Engineer: The target is DNA primase from Roseovarius, possibly just one domain of it: MQRIFALALAALVLPGGALADKAADCAATTGIVADAVNERSGGNTQQGAIDVLTSDEGGIEEKYAPAVPMLVEWVYTLPEDQLNDAVAESFSEACLAHD

The starting binder is a nanobody: EVQLQASGGGLVQAGGSLRLSCAASRSIVRFYNTGWYRQAPGKQRELVASIDPVGKLKYPDSVKGRFAISRDNAENTVYLQMNSLKPEDTAVYYCNTRRGRGYDFWGQGTQVTVSS

In silico complex, binder last:
């Protein structure tokens, strides 16, 4: 379930393109996933995490800002016992594997 | 929480070299910006080198051409190769991994002393 969900989510946010663009897109979106896991683990609300990540000092390029609500929402649906580094690692693997 | 362990400091003569290591406890640090900072007594902490998730490097002019940052993702370790060291490079060196405003993790410092 986790891998199927992560693969489907990666397909939604990964544009088709050159391999170099794919690596950058995967790194950026995986960073958002890691940030969302950290926000939820730290006790922030879903909307609070979205607000933090989309703020001027959130460090996310404007190109990826539209993906933040979807990725954060997904992370906030995960079982609490799955909130660890494996989430970002699995997302990155699925992102890079998707054509 | 990310734990960072910096090592490799020491005493070296001017013109010499040192290699600093920063080992991270979590693999997610490769998706963050990782960098080395230094602080000499009475001075503000300053960036020395950084590497972002796609391998983009930054150096201030004071060390450009002499220092090189690199990353080994399989070992969760970031290195700082320091060449042509000068007495003004004497400082405590800290590694840091950072993403956005809320994700800011520091290692303990390692002393670098460059004698003339």
């Amino acid at each position: 379930m986790q891998r199927i969900f992560a693969l489907a989510l990666a397909a939604l946010v990964l544009p088709g393109g050159a391999l170099a663009d794919k690596a950058a897109d995967c790194a950026a979106t995986t960073g958002i996933v890691a940030d969302a896991v950290n926000e939820r683990s730290g006790g922030n609300t879903q909307q609070g995490a979205i607000d933090v990540l989309t703020s001027d000092e959130g460090g996310i390029e404007e190109k990826y800002a539209p993906a933040v609500p979807m990725l954060v929402e997904w992370v906030y649906t995960l079982p609490e016992d799955q909130l660890n580094d494996a989430v970002a690692e699995s997302f990155s693997e699925a992102c890079l594997a998707h054509d | 929480e990310v734990q960072l362990q910096a090592s490799g400091g020491g005493l070296v003569q001017a013109g010499g070299s040192l290699r600093l290591s920063c080992a991270a406890s979590r693999s997610i640090v490769r998706f963050y910006n990782t960098g080395w900072y230094r602080q000499a007594p009475g001075k503000q902490r300053e960036l020395v080198a950084s590497i972002d998730p796609v391998g983009k490097l930054k150096y201030p002019d004071s060390v450009k051409g002499r220092f090189a940052i690199s990353r080994d993702n399989a070992e969760n370790t970031v290195y700082l190769q320091m060449n042509s060291l000068k007495p003004e490079d004497t400082a405590v060196y800290y590694c840091n991994t950072r993403r956005g405003r809320g994700y800011d993790f520091w290692g303990q410092g390692t002393q670098v002393t460059v004698s003339s």

How does it sit?

Analyst: It lies against a largely helical, acidic surface. In CDR1, Arg26, Ser27 and Ile28 meet the target's Asp85 and Glu89, while Phe31 and Tyr32 reach its Thr30, Ser92 and Asn38. CDR2's Val54 rests on target Ala24. In CDR3, Arg99, Arg101 and Tyr103 engage target Asp35, Glu57 and Glu39, respectively. Numbering runs sequentially along each chain, without an antibody scheme. All structures and binding outcomes here are computed predictions, not measurements. Each variant is compared with the template, the best design so far.

Engineer: The binder's Arg30 only grazes target Ser92. What about arginine 30 to glutamine?

Analyst: Computed binding goes down, and the variant has no reliable pose. So faint a contact doesn't explain the loss.

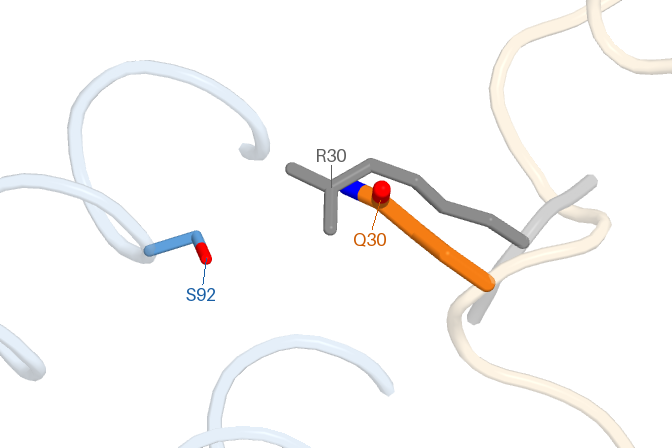
Arginine 30 to glutamine near Ser92, with the old side chain gray, the new one orange and target residues blue. Each close-up shows one of several predicted models, with close polar atoms joined by dashes; the text goes by what most predictions agree on, which may be fewer bonds.

Engineer: Arg26 packs against target Asp85 and forms a salt bridge with it. And arginine 26 to glycine?

Analyst: That sends computed binding down and leaves the pose uncertain. Glycine has no side chain, so losing the charge pair is a likely cause.

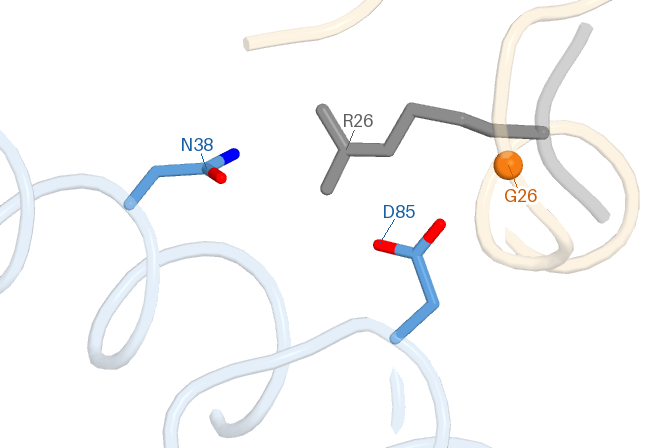
Arginine 26 to glycine, with target Asn38 and Asp85.

Engineer: Tyr103 lies against target Asp35 and Leu53 and hydrogen-bonds to Glu39. What does tyrosine 103 to arginine do?

Analyst: Computed binding goes down sharply, with no dependable placement. Despite the nearby acids, a flexible positive chain apparently cannot replace the ring and its hydroxyl.

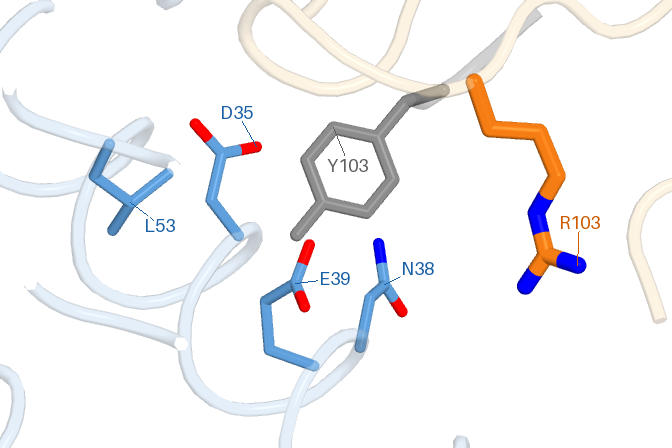
Tyrosine 103 to arginine, laid onto the earlier design's pose, with target Asp35, Asn38, Glu39 and Leu53.

Engineer: Phe31 rests on target Thr30 and Ser92. How does phenylalanine 31 to proline fare?

Analyst: There is a large drop in computed binding, and no trustworthy pose. Proline removes the aromatic surface and restricts the backbone, and either could be responsible.

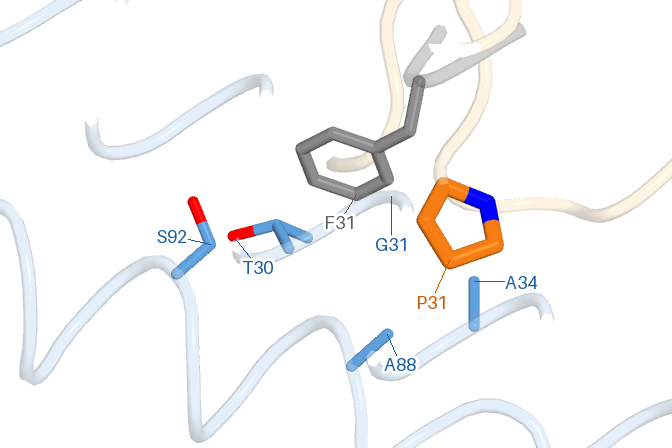
Phenylalanine 31 to proline, with target Thr30, Ala88 and Ser92.

Engineer: Back at Arg30, with its light touch on target Ser92, what about arginine 30 to lysine?

Analyst: Down goes computed binding, again without a settled pose. Lysine keeps the charge, so charge alone seems insufficient, but the contacts don't reveal what arginine adds.

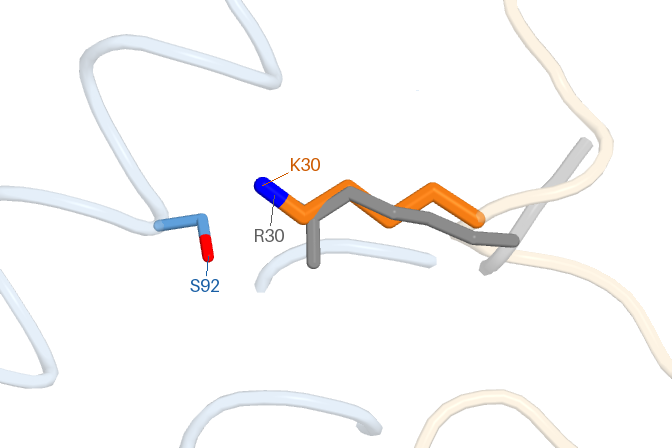
Arginine 30 to lysine, near target Ser92.

Engineer: Gly102 has no consistent contact with the target. What happens with glycine 102 to arginine?

Analyst: Computed binding goes up substantially, and this becomes the template. Arg102 packs against target Val52, forms salt bridges with Glu39 and Glu57, and makes a backbone-to-backbone hydrogen bond with Glu57. The binder's Arg101 also gains contact with target Asp56. A long, positive side chain probably suits this spot because it reaches two acids at once.

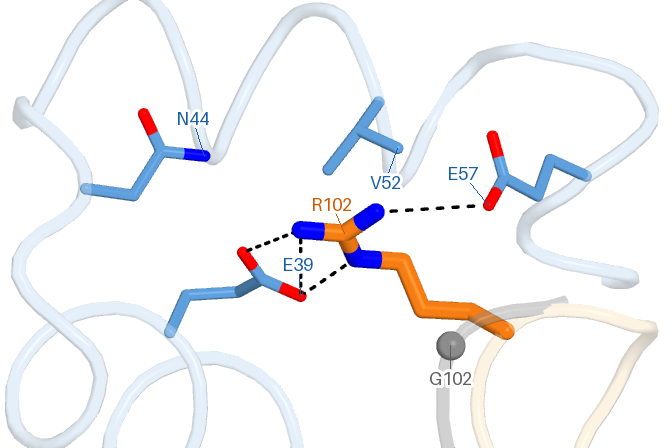
Glycine 102 to arginine, with target Glu39, Val52 and Glu57.

Engineer: Tyr103 now packs against target Asp35 and Asn38, still bonding to Glu39. What of tyrosine 103 to arginine on this template?

Analyst: Computed binding goes down steeply, and the pose is unreliable. The result matches the one with Gly102, suggesting that arginine suits position 103 poorly with either neighbor.

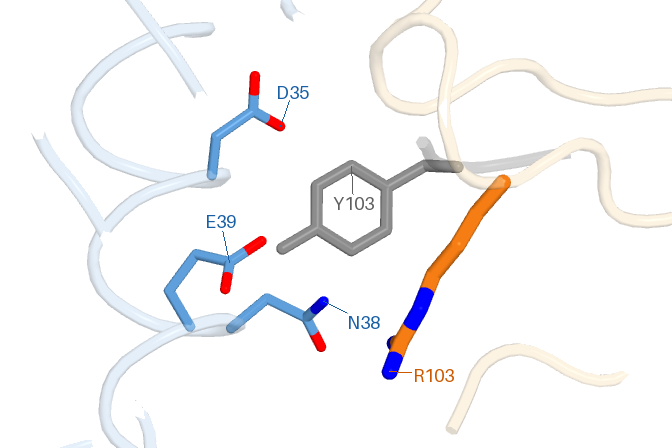
Tyrosine 103 to arginine, with target Asp35, Asn38 and Glu39.

Engineer: Arg102 touches target Val52 and pairs with Glu39 and Glu57. How about arginine 102 to tyrosine?

Analyst: The mutation takes computed binding a long way down. Tyr102 packs against target Val52, Glu57 and Gly58, but both salt bridges and the backbone bond vanish, and Arg101 leaves target Asp56. Filling the space seems inadequate without the charge.

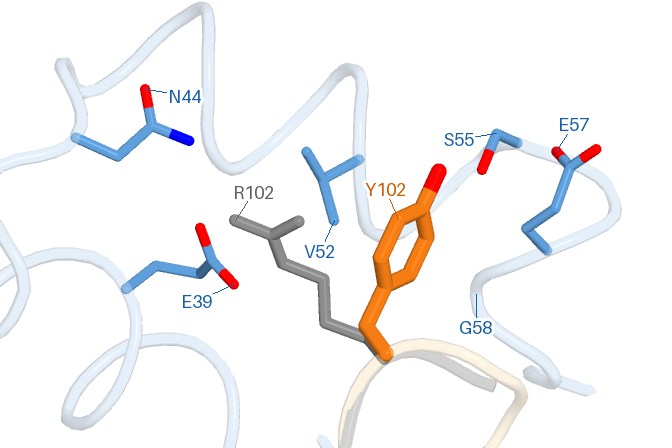
Arginine 102 to tyrosine, with target Glu39, Val52, Glu57 and Gly58.

Engineer: Gly100 just brushes the target's Glu57, Gly58 and Gly59. And glycine 100 to alanine?

Analyst: Computed binding holds about level, so the template stays. Ala100 rests on target Gly58, and other contacts shuffle: Arg99 gains a bond to Gly58's backbone, Tyr32 switches from target Asn38 to Asp35, and Arg101 loses target Asp56. The gains and losses may cancel.

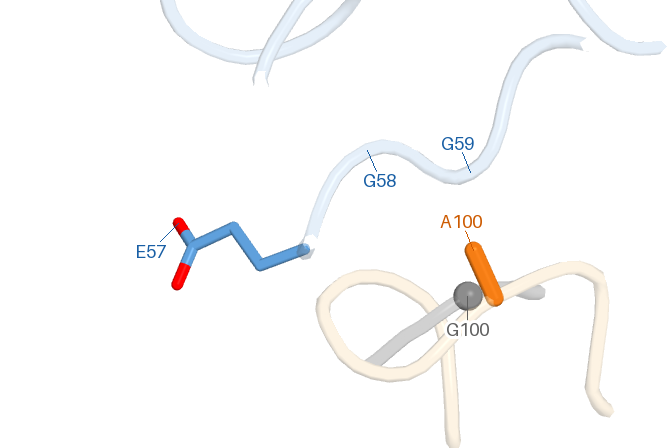
Glycine 100 to alanine, with target Glu57, Gly58 and Gly59.

Engineer: Tyr103 has its ring on target Asp35 and Asn38 and its bond to Glu39. What does tyrosine 103 to serine give?

Analyst: Computed binding goes down. Ser103 makes no lasting target contact, and Arg101 comes off target Asp56. Serine keeps a hydroxyl but is probably too short to deliver it.

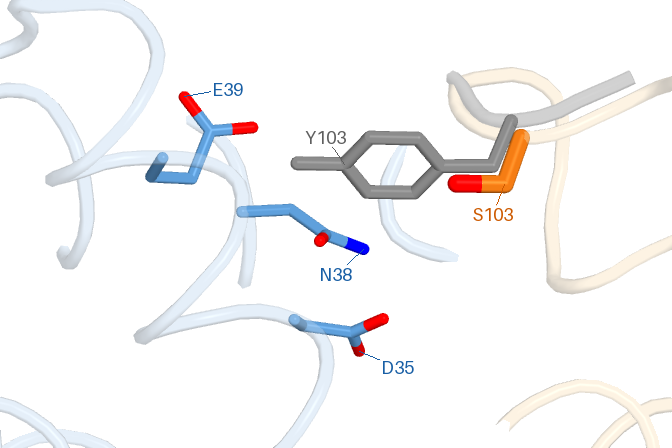
Tyrosine 103 to serine, with target Asp35, Asn38 and Glu39.

Engineer: Gly100 skims the target loop around Gly58. What about glycine 100 to arginine?

Analyst: It brings computed binding down heavily. Arg100 packs against target Gly58, but Arg101 and Arg102 both lose their backbone bonds to target Glu57, and Arg101 loses Asp56. The bulk likely pushes CDR3 out of alignment.

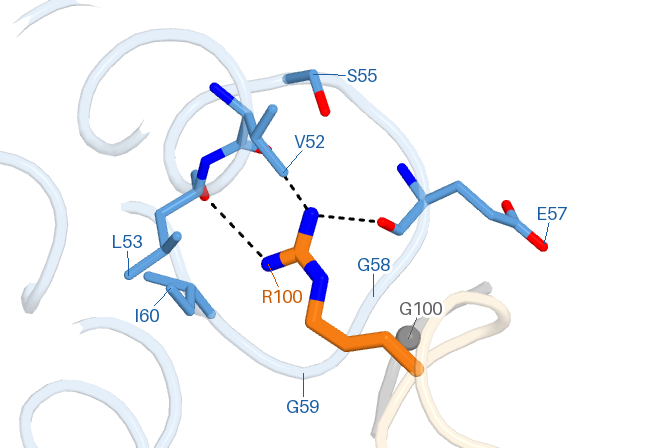
Glycine 100 to arginine, with target Val52, Leu53, Glu57, Gly58 and Gly59.

Engineer: Arg101 lies against target Asp56 and Glu57, bonding backbone to backbone with the latter. And arginine 101 to tyrosine?

Analyst: Computed binding is essentially unchanged, and the template keeps arginine. Tyr101 no longer touches target Asp56 but retains the packing and backbone bond with Glu57. This position seems to work mainly through its backbone.

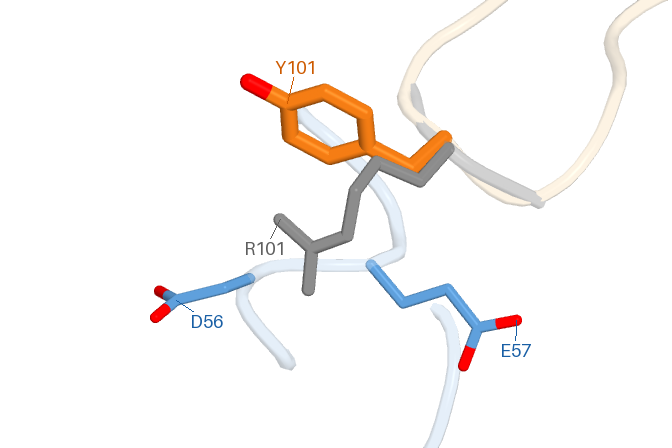
Arginine 101 to tyrosine, with target Asp56 and Glu57.

Engineer: Phe31 sits on target Thr30 and Ser92. What follows from phenylalanine 31 to tryptophan?

Analyst: Computed binding goes up, and the mutation joins Arg102 in the template. Trp31 keeps both contacts and adds target Ala88. Its broader ring plausibly covers more of this patch of small side chains.

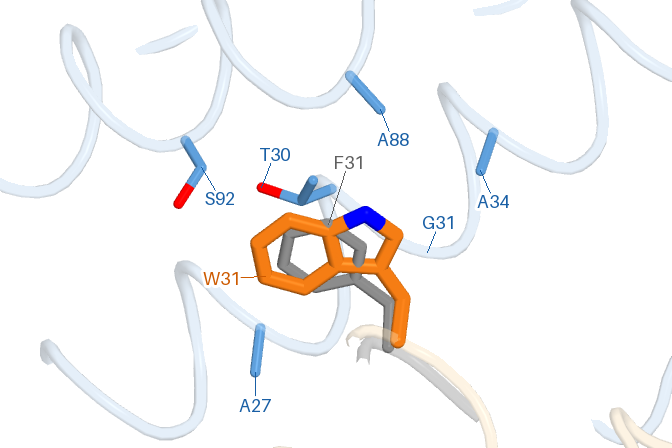
Phenylalanine 31 to tryptophan, with target Thr30, Ala88 and Ser92.

Engineer: Here Tyr103 packs against target Asn38 and bonds to Glu39. How does tyrosine 103 to leucine do?

Analyst: With leucine, computed binding goes down. Leu103 hardly reaches target Asn38, and Arg102 loses its packing on target Glu39, although Tyr32 gains a bond to target Asp35. A hydrophobic side chain alone apparently cannot match tyrosine's reach and hydrogen bond.

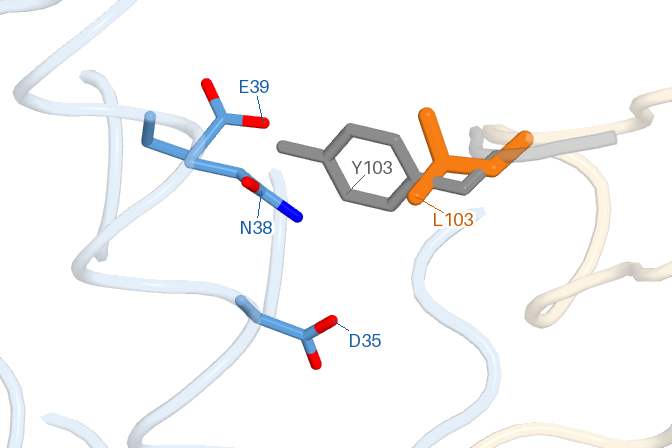
Tyrosine 103 to leucine, with target Asp35, Asn38 and Glu39.

Engineer: Ser27 hydrogen-bonds to target Glu89 and, through its backbone, to Asp85. What about serine 27 to valine?

Analyst: Computed binding goes down by a wide margin. Val27 has no stable target contact, and Arg26 loses its hold on target Asp85 and Asn38. New contacts from Tyr32, Arg99 and Tyr103 don't compensate. Replacing the hydroxyl with a branched, nonpolar group probably dislodges this end of CDR1.

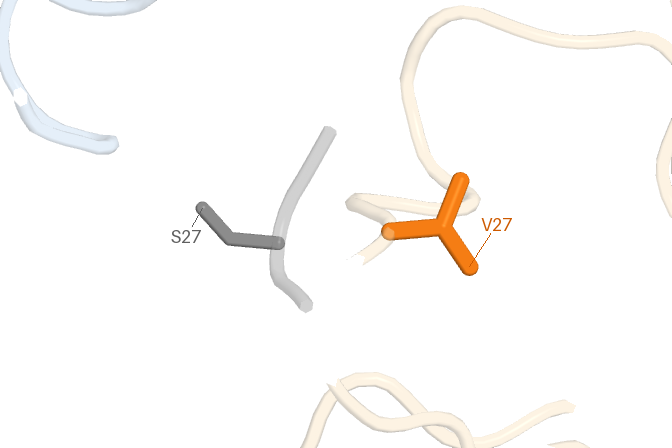
Serine 27 to valine, with the old binder laid onto the new pose and no target residue close enough to draw.

Engineer: Gly100 lightly touches target Glu57, Gly58 and Gly59. And glycine 100 to isoleucine?

Analyst: Computed binding goes down. Ile100 packs against target Gly58, while Arg101 loses its contacts with target Asp56 and Glu57, backbone bond included. Taken with alanine and arginine, this suggests room for a methyl group and little more.

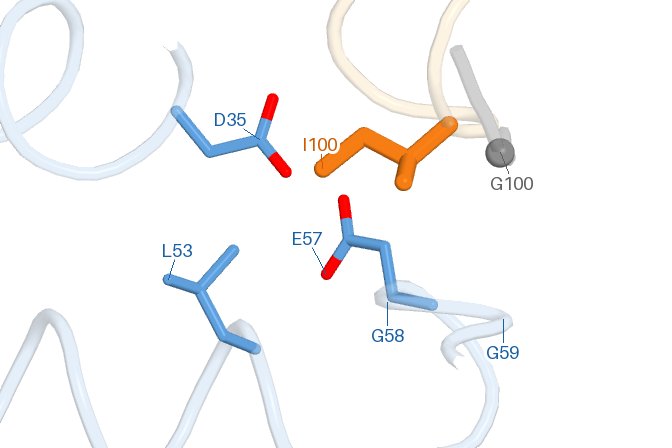
Glycine 100 to isoleucine, with target Leu53, Glu57, Gly58 and Gly59.

Engineer: Which design is best overall?

Analyst: The one carrying glycine 102 to arginine and phenylalanine 31 to tryptophan. Its computed binding is far above the start's, and its interface is predicted with confidence.

Its sequence is: EVQLQASGGGLVQAGGSLRLSCAASRSIVRWYNTGWYRQAPGKQRELVASIDPVGKLKYPDSVKGRFAISRDNAENTVYLQMNSLKPEDTAVYYCNTRRGRRYDFWGQGTQVTVSS

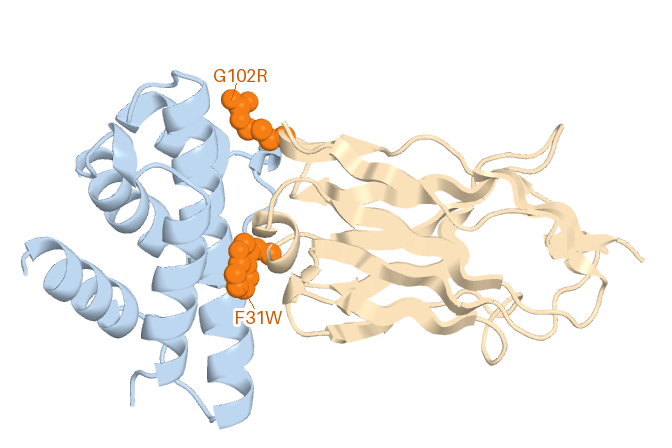
The final complex, with the target pale blue, the binder pale orange and the side chains that differ from the start as orange spheres.

Engineer: So what does this target want from a binder?

Analyst: The predictions favor positive charge placed where it can pair with the target's acids: Arg102 with Glu39 and Glu57, and Arg26 with Asp85. Arg99 also pairs with target Asp35, though no variant tests it. They favor a broad aromatic ring at binder position 31, over target Thr30, Ala88 and Ser92, tyrosine at 103 for target Asn38 and Glu39, and serine at 27 for target Asp85 and Glu89. Position 100 does best small, apparently preserving the backbone bonds from 101 and 102 to target Glu57, while 101 accepts arginine or tyrosine. Arg30 is preferred for unclear reasons.

They disfavor proline at 31, valine at 27, bulk at 100, and giving up the charge at 26 or 102. Even on this acidic surface, added arginine is no general answer: computed binding goes down sharply when it occupies 100 or 103.